The binder covers a mixed surface on a PAS domain-containing protein from Phenylobacterium: a helical face of small, hydrophobic and charged residues, bordered by loops and a strand. The target shown may be just one domain of that protein.

Target sequence: MNQAAPFAVDGPLAPPLARLLAYWEGLKRGQAEIPFWDDLSEVKIEASGAETFILDVFSQPERFRFNDLEVAPPAVERDQLLGLFLDDVVLPEVFALLRAQASAATELMRPTLYRAGGLQRLLLPAWGEGQVRMLVGGLARG

Starting binder, a minibinder of 82 residues: MSVEEWEKLSPEELEKELIKFYEDFIENPKLDKESKIEFLALFDLVKSNGFDIDKYNKGKDEFMEYFDKAEKEGKLKPPKDV

This is the structural model for those sequences.
Amino acid sequence: MNQAAPFAVDGPLAPPLARLLAYWEGLKRGQAEIPFWDDLSEVKIEASGAETFILDVFSQPERFRFNDLEVAPPAVERDQLLGLFLDDVVLPEVFALLRAQASAATELMRPTLYRAGGLQRLLLPAWGEGQVRMLVGGLARG
Amino acid sequence: MSVEEWEKLSPEELEKELIKFYEDFIENPKLDKESKIEFLALFDLVKSNGFDIDKYNKGKDEFMEYFDKAEKEGKLKPPKDV
């Protein structure tokens, strides 16, 4: 029986997400699976045209927190989510299954995609200090 | 059953899937990253549908302890390729 990876990027991306992914792919050093967070630019993330957000990654236990640093305004009430862990809040529908997707991006160290209706959400891991440290998210209708 | 298929289930069907997932895991523990991710997705779907999940929290904590321990010991299986 084939077992497909959860949240695989398995189809065409909306143009803003394709731009975000291409940017992320272009920053990988050598044979690294994912780029370093220090190489990602907030301005270029925002220039993708997606509604973007950043998650901090913690381990043991694995948790994800909306980053305090400004990257771009999210589509939802950003001020009510900043600095909060995903497991401590009731998330809006655009963030359905975000914790599971974040775990997939972190554990599998590759791009992930969530689709529901016309919504696409891309989540991309970034390396820092010997671990997946940050996740870059983008939302688009496509 | 996939995450996409779970999203289409009624709340009652989701609860049954969570119970089945947990029972299958206890009978035959699968210590791989995909199983962890799938459990998290299923648990979060049940939670998002407004169920009182306190009765399942002990099972969730036990389930996550298997993965936390396996990770500390370097025993998590690598993801399978498609």

The binder's third helix makes most of the contacts, running from the target's Pro6 and Phe7 across Ala104 and Glu107 to Leu97 and Arg99. All structures and outcomes here are computed, and no affinity has been measured. Each trial makes replacements in the binder and compares the result with the incumbent, the best design so far.

## Trial 1: positions 33, 45 and 79

Variant K33H, L45W, P79I behaves as a compromised binder in the prediction. In the incumbent's third helix, Lys33 forms a salt bridge and a backbone hydrogen bond with target Glu107, and Leu45 rests on target Leu97. The binder's Pro79, in its tail, lies against target Leu108. The variant cannot be placed reliably, so its contacts offer no explanation.

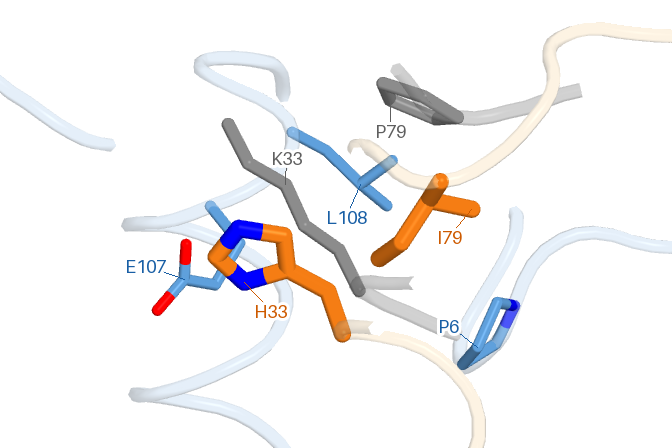
K33H and P79I near target Pro6, Glu107 and Leu108, with old side chains gray, new ones orange and target residues blue. Each close-up shows one of several predicted models, with close polar atoms joined by dashes; the text counts only contacts that most of the models share.

## Trial 2: positions 33 and 40

With K33N and L40H, predicted binding weakens sharply. The binder's Leu40, midway along the third helix, only grazes target Glu62, Arg99, Ala100 and Ser103. Histidine makes this position more polar, while asparagine removes the charge facing target Glu107. Either could be costly, but the modelled arrangement is too uncertain to tell.

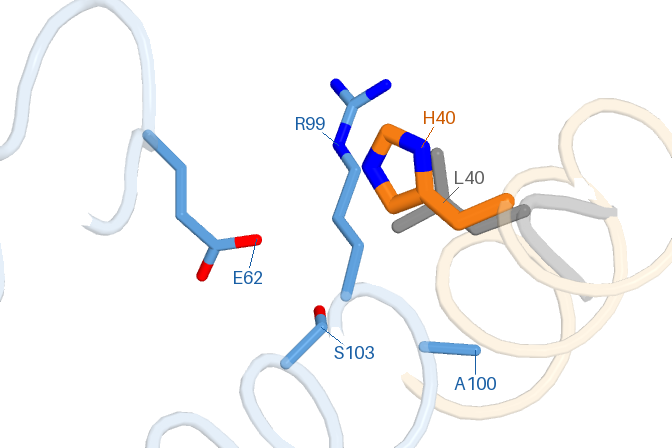
L40H beside target Glu62, Arg99, Ala100 and Ser103.

## Trial 3: positions 33, 40 and 60

If I had to sum up K33V, L40I and K60F, the prediction would be "much better". The binder's Val33 gives up lysine's polar bonds and nestles against target Glu107 and Leu108. Ile40 settles onto target Arg99 and Ala100, and Phe60, in the fourth helix, meets Arg99 where lysine had no lasting contact.

The binder's Ile37 also trades target Leu108 for Ala100, and its Lys47 gains a hydrogen bond to the backbone of target Asp87. Even charged residues such as arginine offer hydrocarbon stems to cover, which may explain the joint gain. This variant becomes the incumbent.

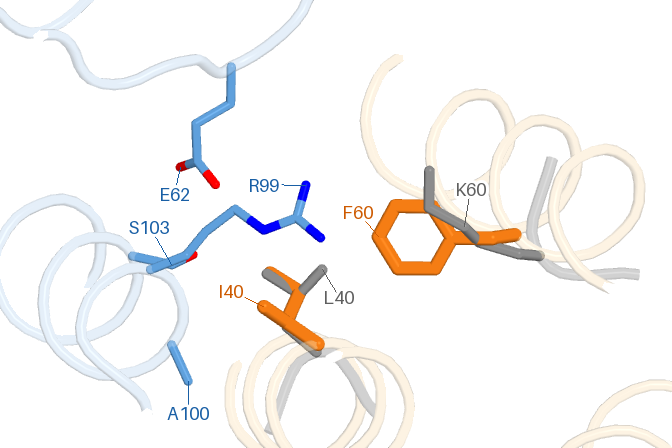
L40I and K60F with target Glu62, Arg99, Ala100 and Ser103.

## Trial 4: positions 3 and 33

Variant V3I, V33I is predicted to be an improved binder. In the binder's first helix, Val3 scarcely reaches target Leu97, whereas Ile3 lies against target Phe7. Ile33 keeps valine's partners, target Glu107 and Leu108. Each replacement adds one carbon, plausibly filling space a little more fully, and both carry forward into the new incumbent.

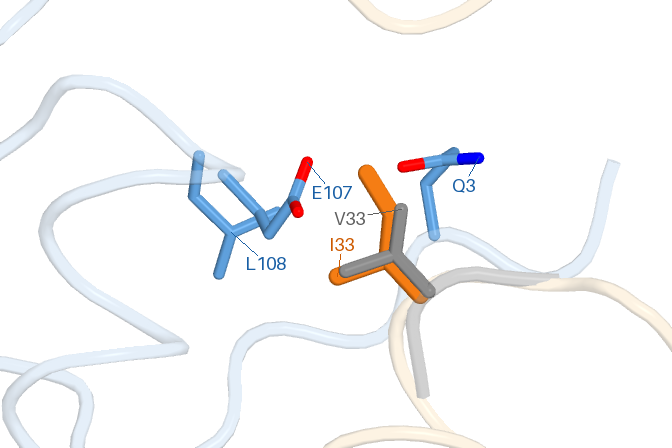
V33I near target Gln3, Glu107 and Leu108.

## Trial 5: positions 34, 40 and 60

With E34W, I40E and F60E, modelled binding weakens greatly. In the binder's third helix, Trp34 keeps glutamate's contact with target Pro6 and adds Ala5, but loses a hydrogen bond to Asn2. Glu60 forms a salt bridge with target Arg99. Glu40 hydrogen-bonds to target Ser103 but sits near the like charge of Glu62, and the binder's Lys47 releases target Asp87. Repulsion and the cost of stripping water from carboxylates may outweigh the new bonds.

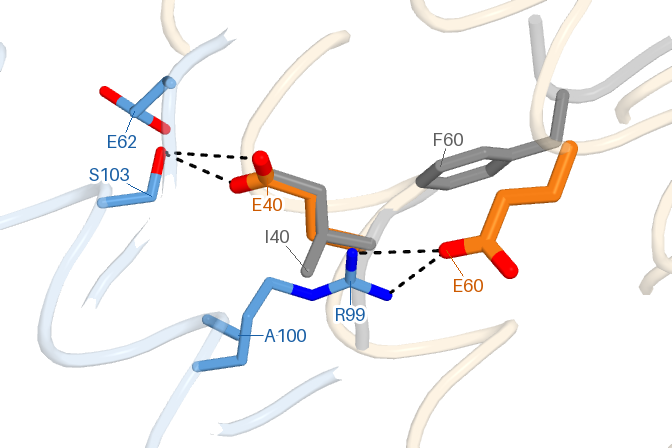
I40E and F60E among target Glu62, Arg99, Ala100 and Ser103.

## Trial 6: positions 34, 40 and 71

In a word, the forecast for E34L, I40Y and E71K is "worse". The binder's Leu34 retains target Pro6 but loses Asn2. Tyr40 keeps isoleucine's partners, reaches target Ser103 and hydrogen-bonds to Glu62. Lys71, in the fourth helix, turns a repulsion with target Glu107 into a salt bridge. These mostly attractive contacts do not explain the loss, though tyrosine may be too bulky or polar here.

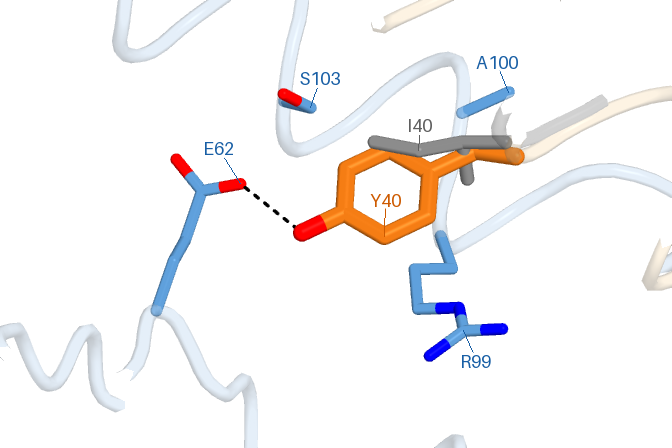
I40Y facing target Glu62, Arg99, Ala100 and Ser103.

## Trial 7: positions 44, 45 and 67

Variant D44G, L45I, F67Y comes out as a weaker binder in the model. Glycine removes the salt bridge from the binder's Asp44 to target Arg99 and may loosen the third helix. Ile45 still meets target Leu97, while neither ring at fourth-helix position 67 holds a target contact. The lost bridge is a likely cause, though not an isolated one.

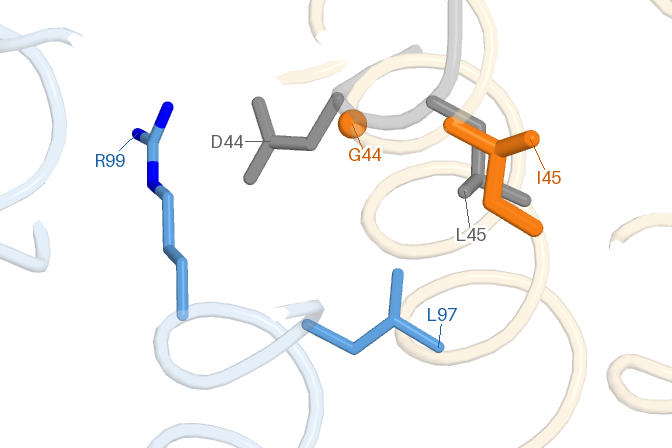
L45I and D44G beside target Leu97 and Arg99.

## Trial 8: position 81

With D81E, predicted binding holds steady. This position in the binder's tail has no persistent target contact before or after, so lengthening the acid probably matters little. The incumbent stays.

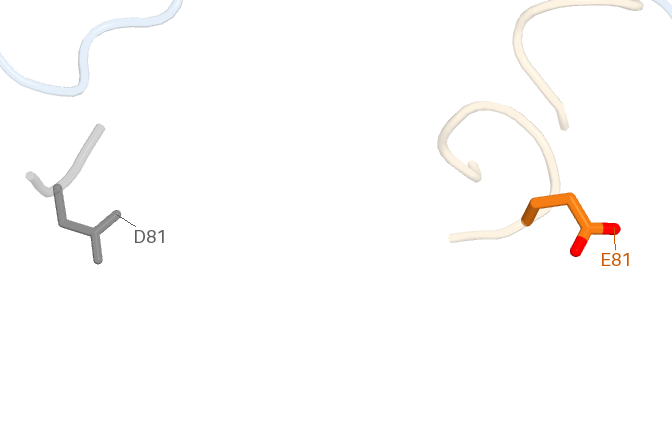
D81E, with the old binder overlaid on the new pose and no target residue near enough to draw.

## Trial 9: positions 34, 72 and 76

My word for the computed effect of E34G, K72R and L76E is "neutral". The binder's Gly34 abandons target Asn2 and Pro6. In the fourth helix, Arg72 only brushes target Gln60, which lysine rested against, and Glu76 in the tail loses leucine's faint touch on target Glu107. Although the binder shifts, these contacts appear dispensable. The incumbent is kept.

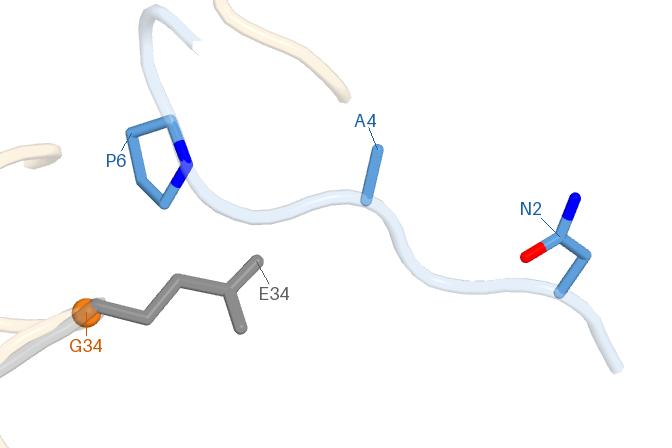
E34G near target Asn2, Ala4 and Pro6.

## Trial 10: positions 36 and 79

Variant K36S, P79H is expected to bind less well. The binder's Lys36, in the third helix, bridges two target acids, Glu62 and Glu107, while short, uncharged serine holds neither. The binder moves, and His79 reaches target Leu108, which the incumbent's proline no longer touches steadily. The binder's Lys80 also pairs with target Glu33, but these gains apparently cannot replace the double bridge.

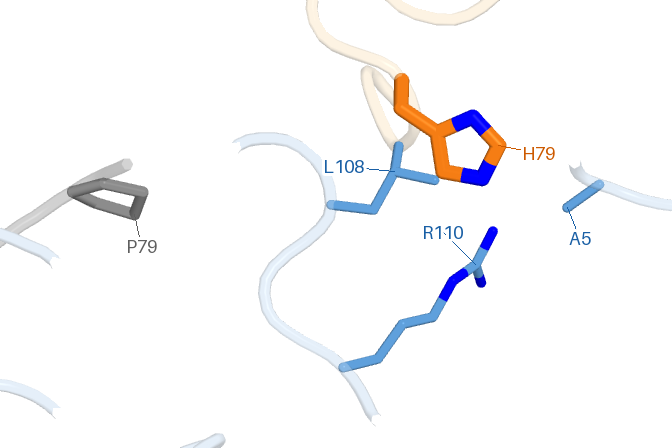
P79H near target Ala5, Leu108 and Arg110, with the old binder overlaid on the new pose.

## Trial 11: position 53

With I53V, computed binding is essentially unchanged. Neither side chain in this binder loop engages the target, and trimming one carbon seems harmless. The replacement is not kept.

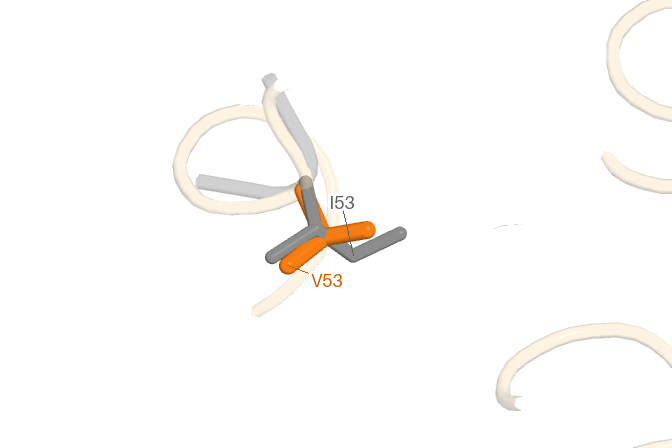
I53V, with no target residue close enough to show.

## Trial 12: positions 7, 41 and 44

Summed up, E7F, A41V and D44Y are predicted to be "much worse". The incumbent's Glu7, in the first helix, lies against target Leu97 and Tyr114 and hydrogen-bonds to the tyrosine. Its Ala41, in the third helix, just touches target Leu97 and Ala100, and Asp44 pairs with target Arg99. The variant has no dependable placement, so crowding and lost polar bonds are only possible causes.

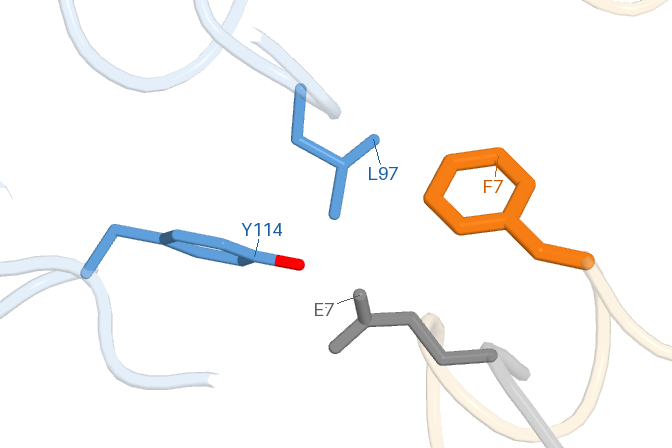
E7F by target Leu97 and Tyr114, with the variant overlaid on the earlier design's pose.

## Trial 13: positions 32, 40 and 43

Variant D32T, I40N, F43I behaves as a badly compromised binder in the prediction. Position 32, in the loop before the binder's third helix, stays clear of the target, and position 43, within that helix, still only skims target Arg99. Asn40 adds hydrogen bonds to target Arg99 and Ser103, but the binder shifts, breaking the links from its Lys36 to target Glu62 and from its Lys47 to target Asp87. A polar residue at 40 again accompanies a loss, though it may not be the cause.

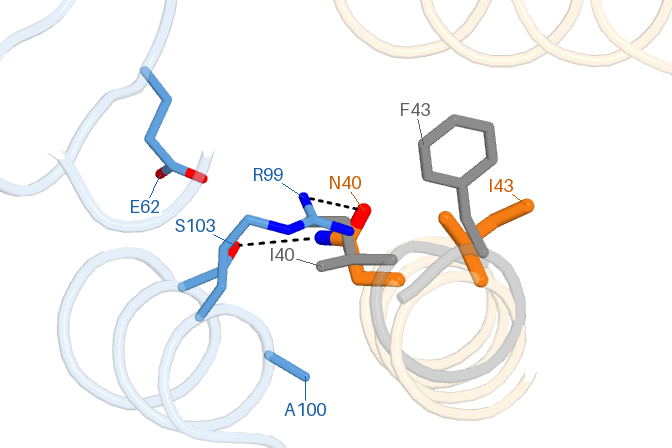
I40N and F43I with target Glu62, Arg99, Ala100 and Ser103.

## Trial 14: positions 81 and 82

With D81E and V82D, expected binding stays level. The binder's Glu81 remains free of the target, and Asp82 only brushes target Asn2, where valine made no regular contact. The tip of the tail seems to contribute little, and the incumbent stands.

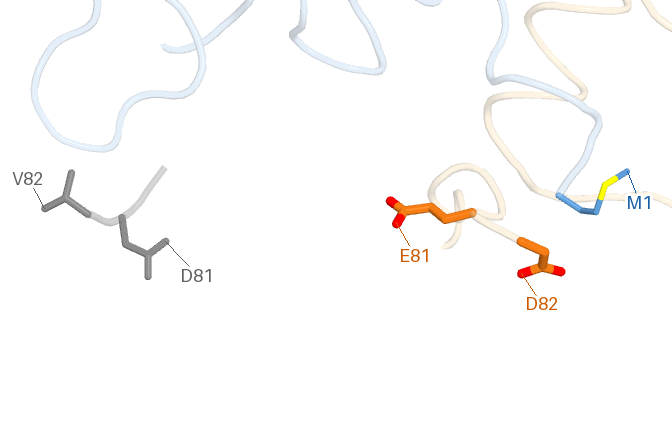
D81E and V82D near target Met1, with the old binder overlaid on the new pose.

## Trial 15: positions 36 and 71

I would sum up the prediction for K36N and E71N as "far worse". The binder's Asn36 loses both salt bridges and merely grazes target Ser103. Asn71 removes a repulsion with target Glu107, yet hardly touches it, and the binder is displaced. Together with trial 10, this suggests that the acidic pair needs lysine's reach and charge.

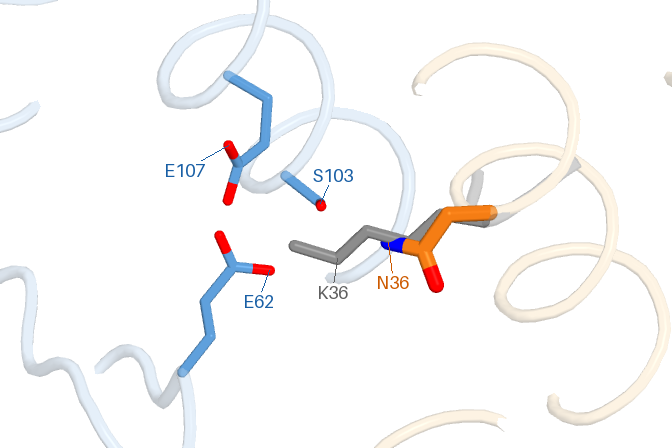
K36N among target Glu62, Ser103 and Glu107.

## Trial 16: positions 34, 44 and 60

Variant E34F, D44E, F60L is modelled as a poorer binder. The binder's Phe34 spreads over target Ala5, Pro6 and Leu108. Glu44 lies against target Leu97 and Arg99 and hydrogen-bonds to the nearby backbone, but loses aspartate's salt bridge. Leu60 hardly reaches the arginine that phenylalanine covered. A poorer hold on target Arg99 is a reasonable inference.

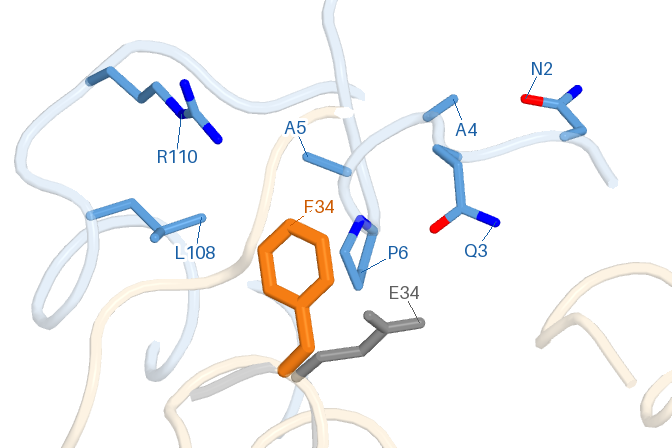
E34F near target Asn2, Ala5, Pro6 and Leu108.

## Trial 17: position 32

With D32A, predicted binding drops steeply. Neither residue has a stable target contact, yet the neighbouring binder residue Ile33 loses target Glu107 and Leu108. Aspartate often caps the start of a helix, so Asp32 may position the third helix. That would also fit trial 13, although threonine can cap helices too and came with other replacements.

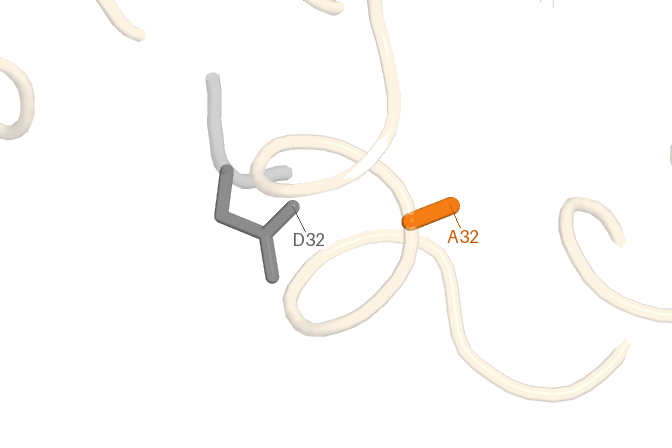
D32A, with the old binder overlaid on the new pose and no target residue within drawing range.

## Trial 18: position 79

The one-word prediction for P79R is "better". Neither proline nor arginine holds a lasting target contact, so the contacts do not explain the gain. Altered charge or flexibility in the binder's tail is possible but unproven. This variant becomes the incumbent.

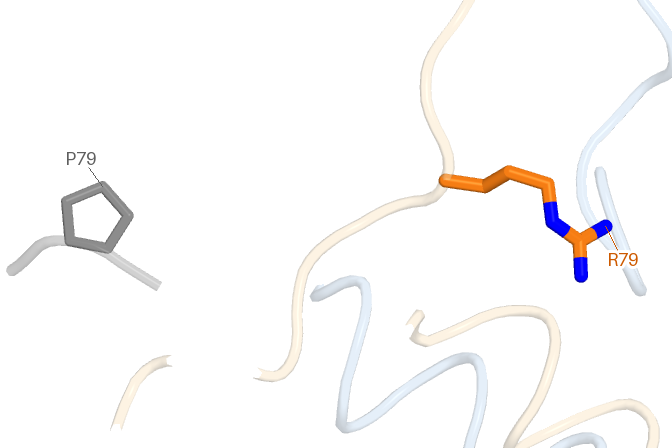
P79R, with the old binder overlaid on the new pose and no target residue close enough to appear.

## What this target wants from a binder

The best design carries V3I, K33I, L40I, K60F and P79R. It is predicted to bind far better than the start, with a confidently modelled interface.

Final sequence: MSIEEWEKLSPEELEKELIKFYEDFIENPKLDIESKIEFIALFDLVKSNGFDIDKYNKGFDEFMEYFDKAEKEGKLKPRKDV

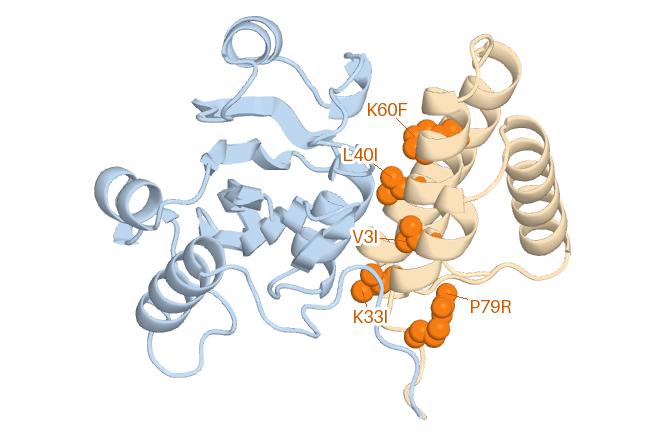
The final complex, with the target pale blue, the binder pale orange and side chains that differ from the start as orange spheres.

The predictions favor a third helix with branched hydrophobic side chains: Ile33 on target Glu107 and Leu108, Ile37 on target Pro6, Phe7, Ala100 and Ala104, Ile40 on target Arg99 and Ala100, and Leu45 on target Leu97. From the other helices, the binder's Ile3 covers target Phe7, Phe60 covers Arg99, and Glu7 hydrogen-bonds to Tyr114.

They also favor well-placed charges, with the binder's Lys36 between target Glu62 and Glu107, and its Asp44 against target Arg99. Away from direct contact, Asp32 and Arg79 are preferred, each on the evidence of a single replacement. Most other preferences come from grouped replacements and are less certain.

The predictions argue against polar or bulky residues at binder position 40, short neutral ones at 36, alanine at 32, and giving up the salt bridge at 44. Extra hydrogen bonds or larger rings repeatedly fail to rescue designs that disturb these positions.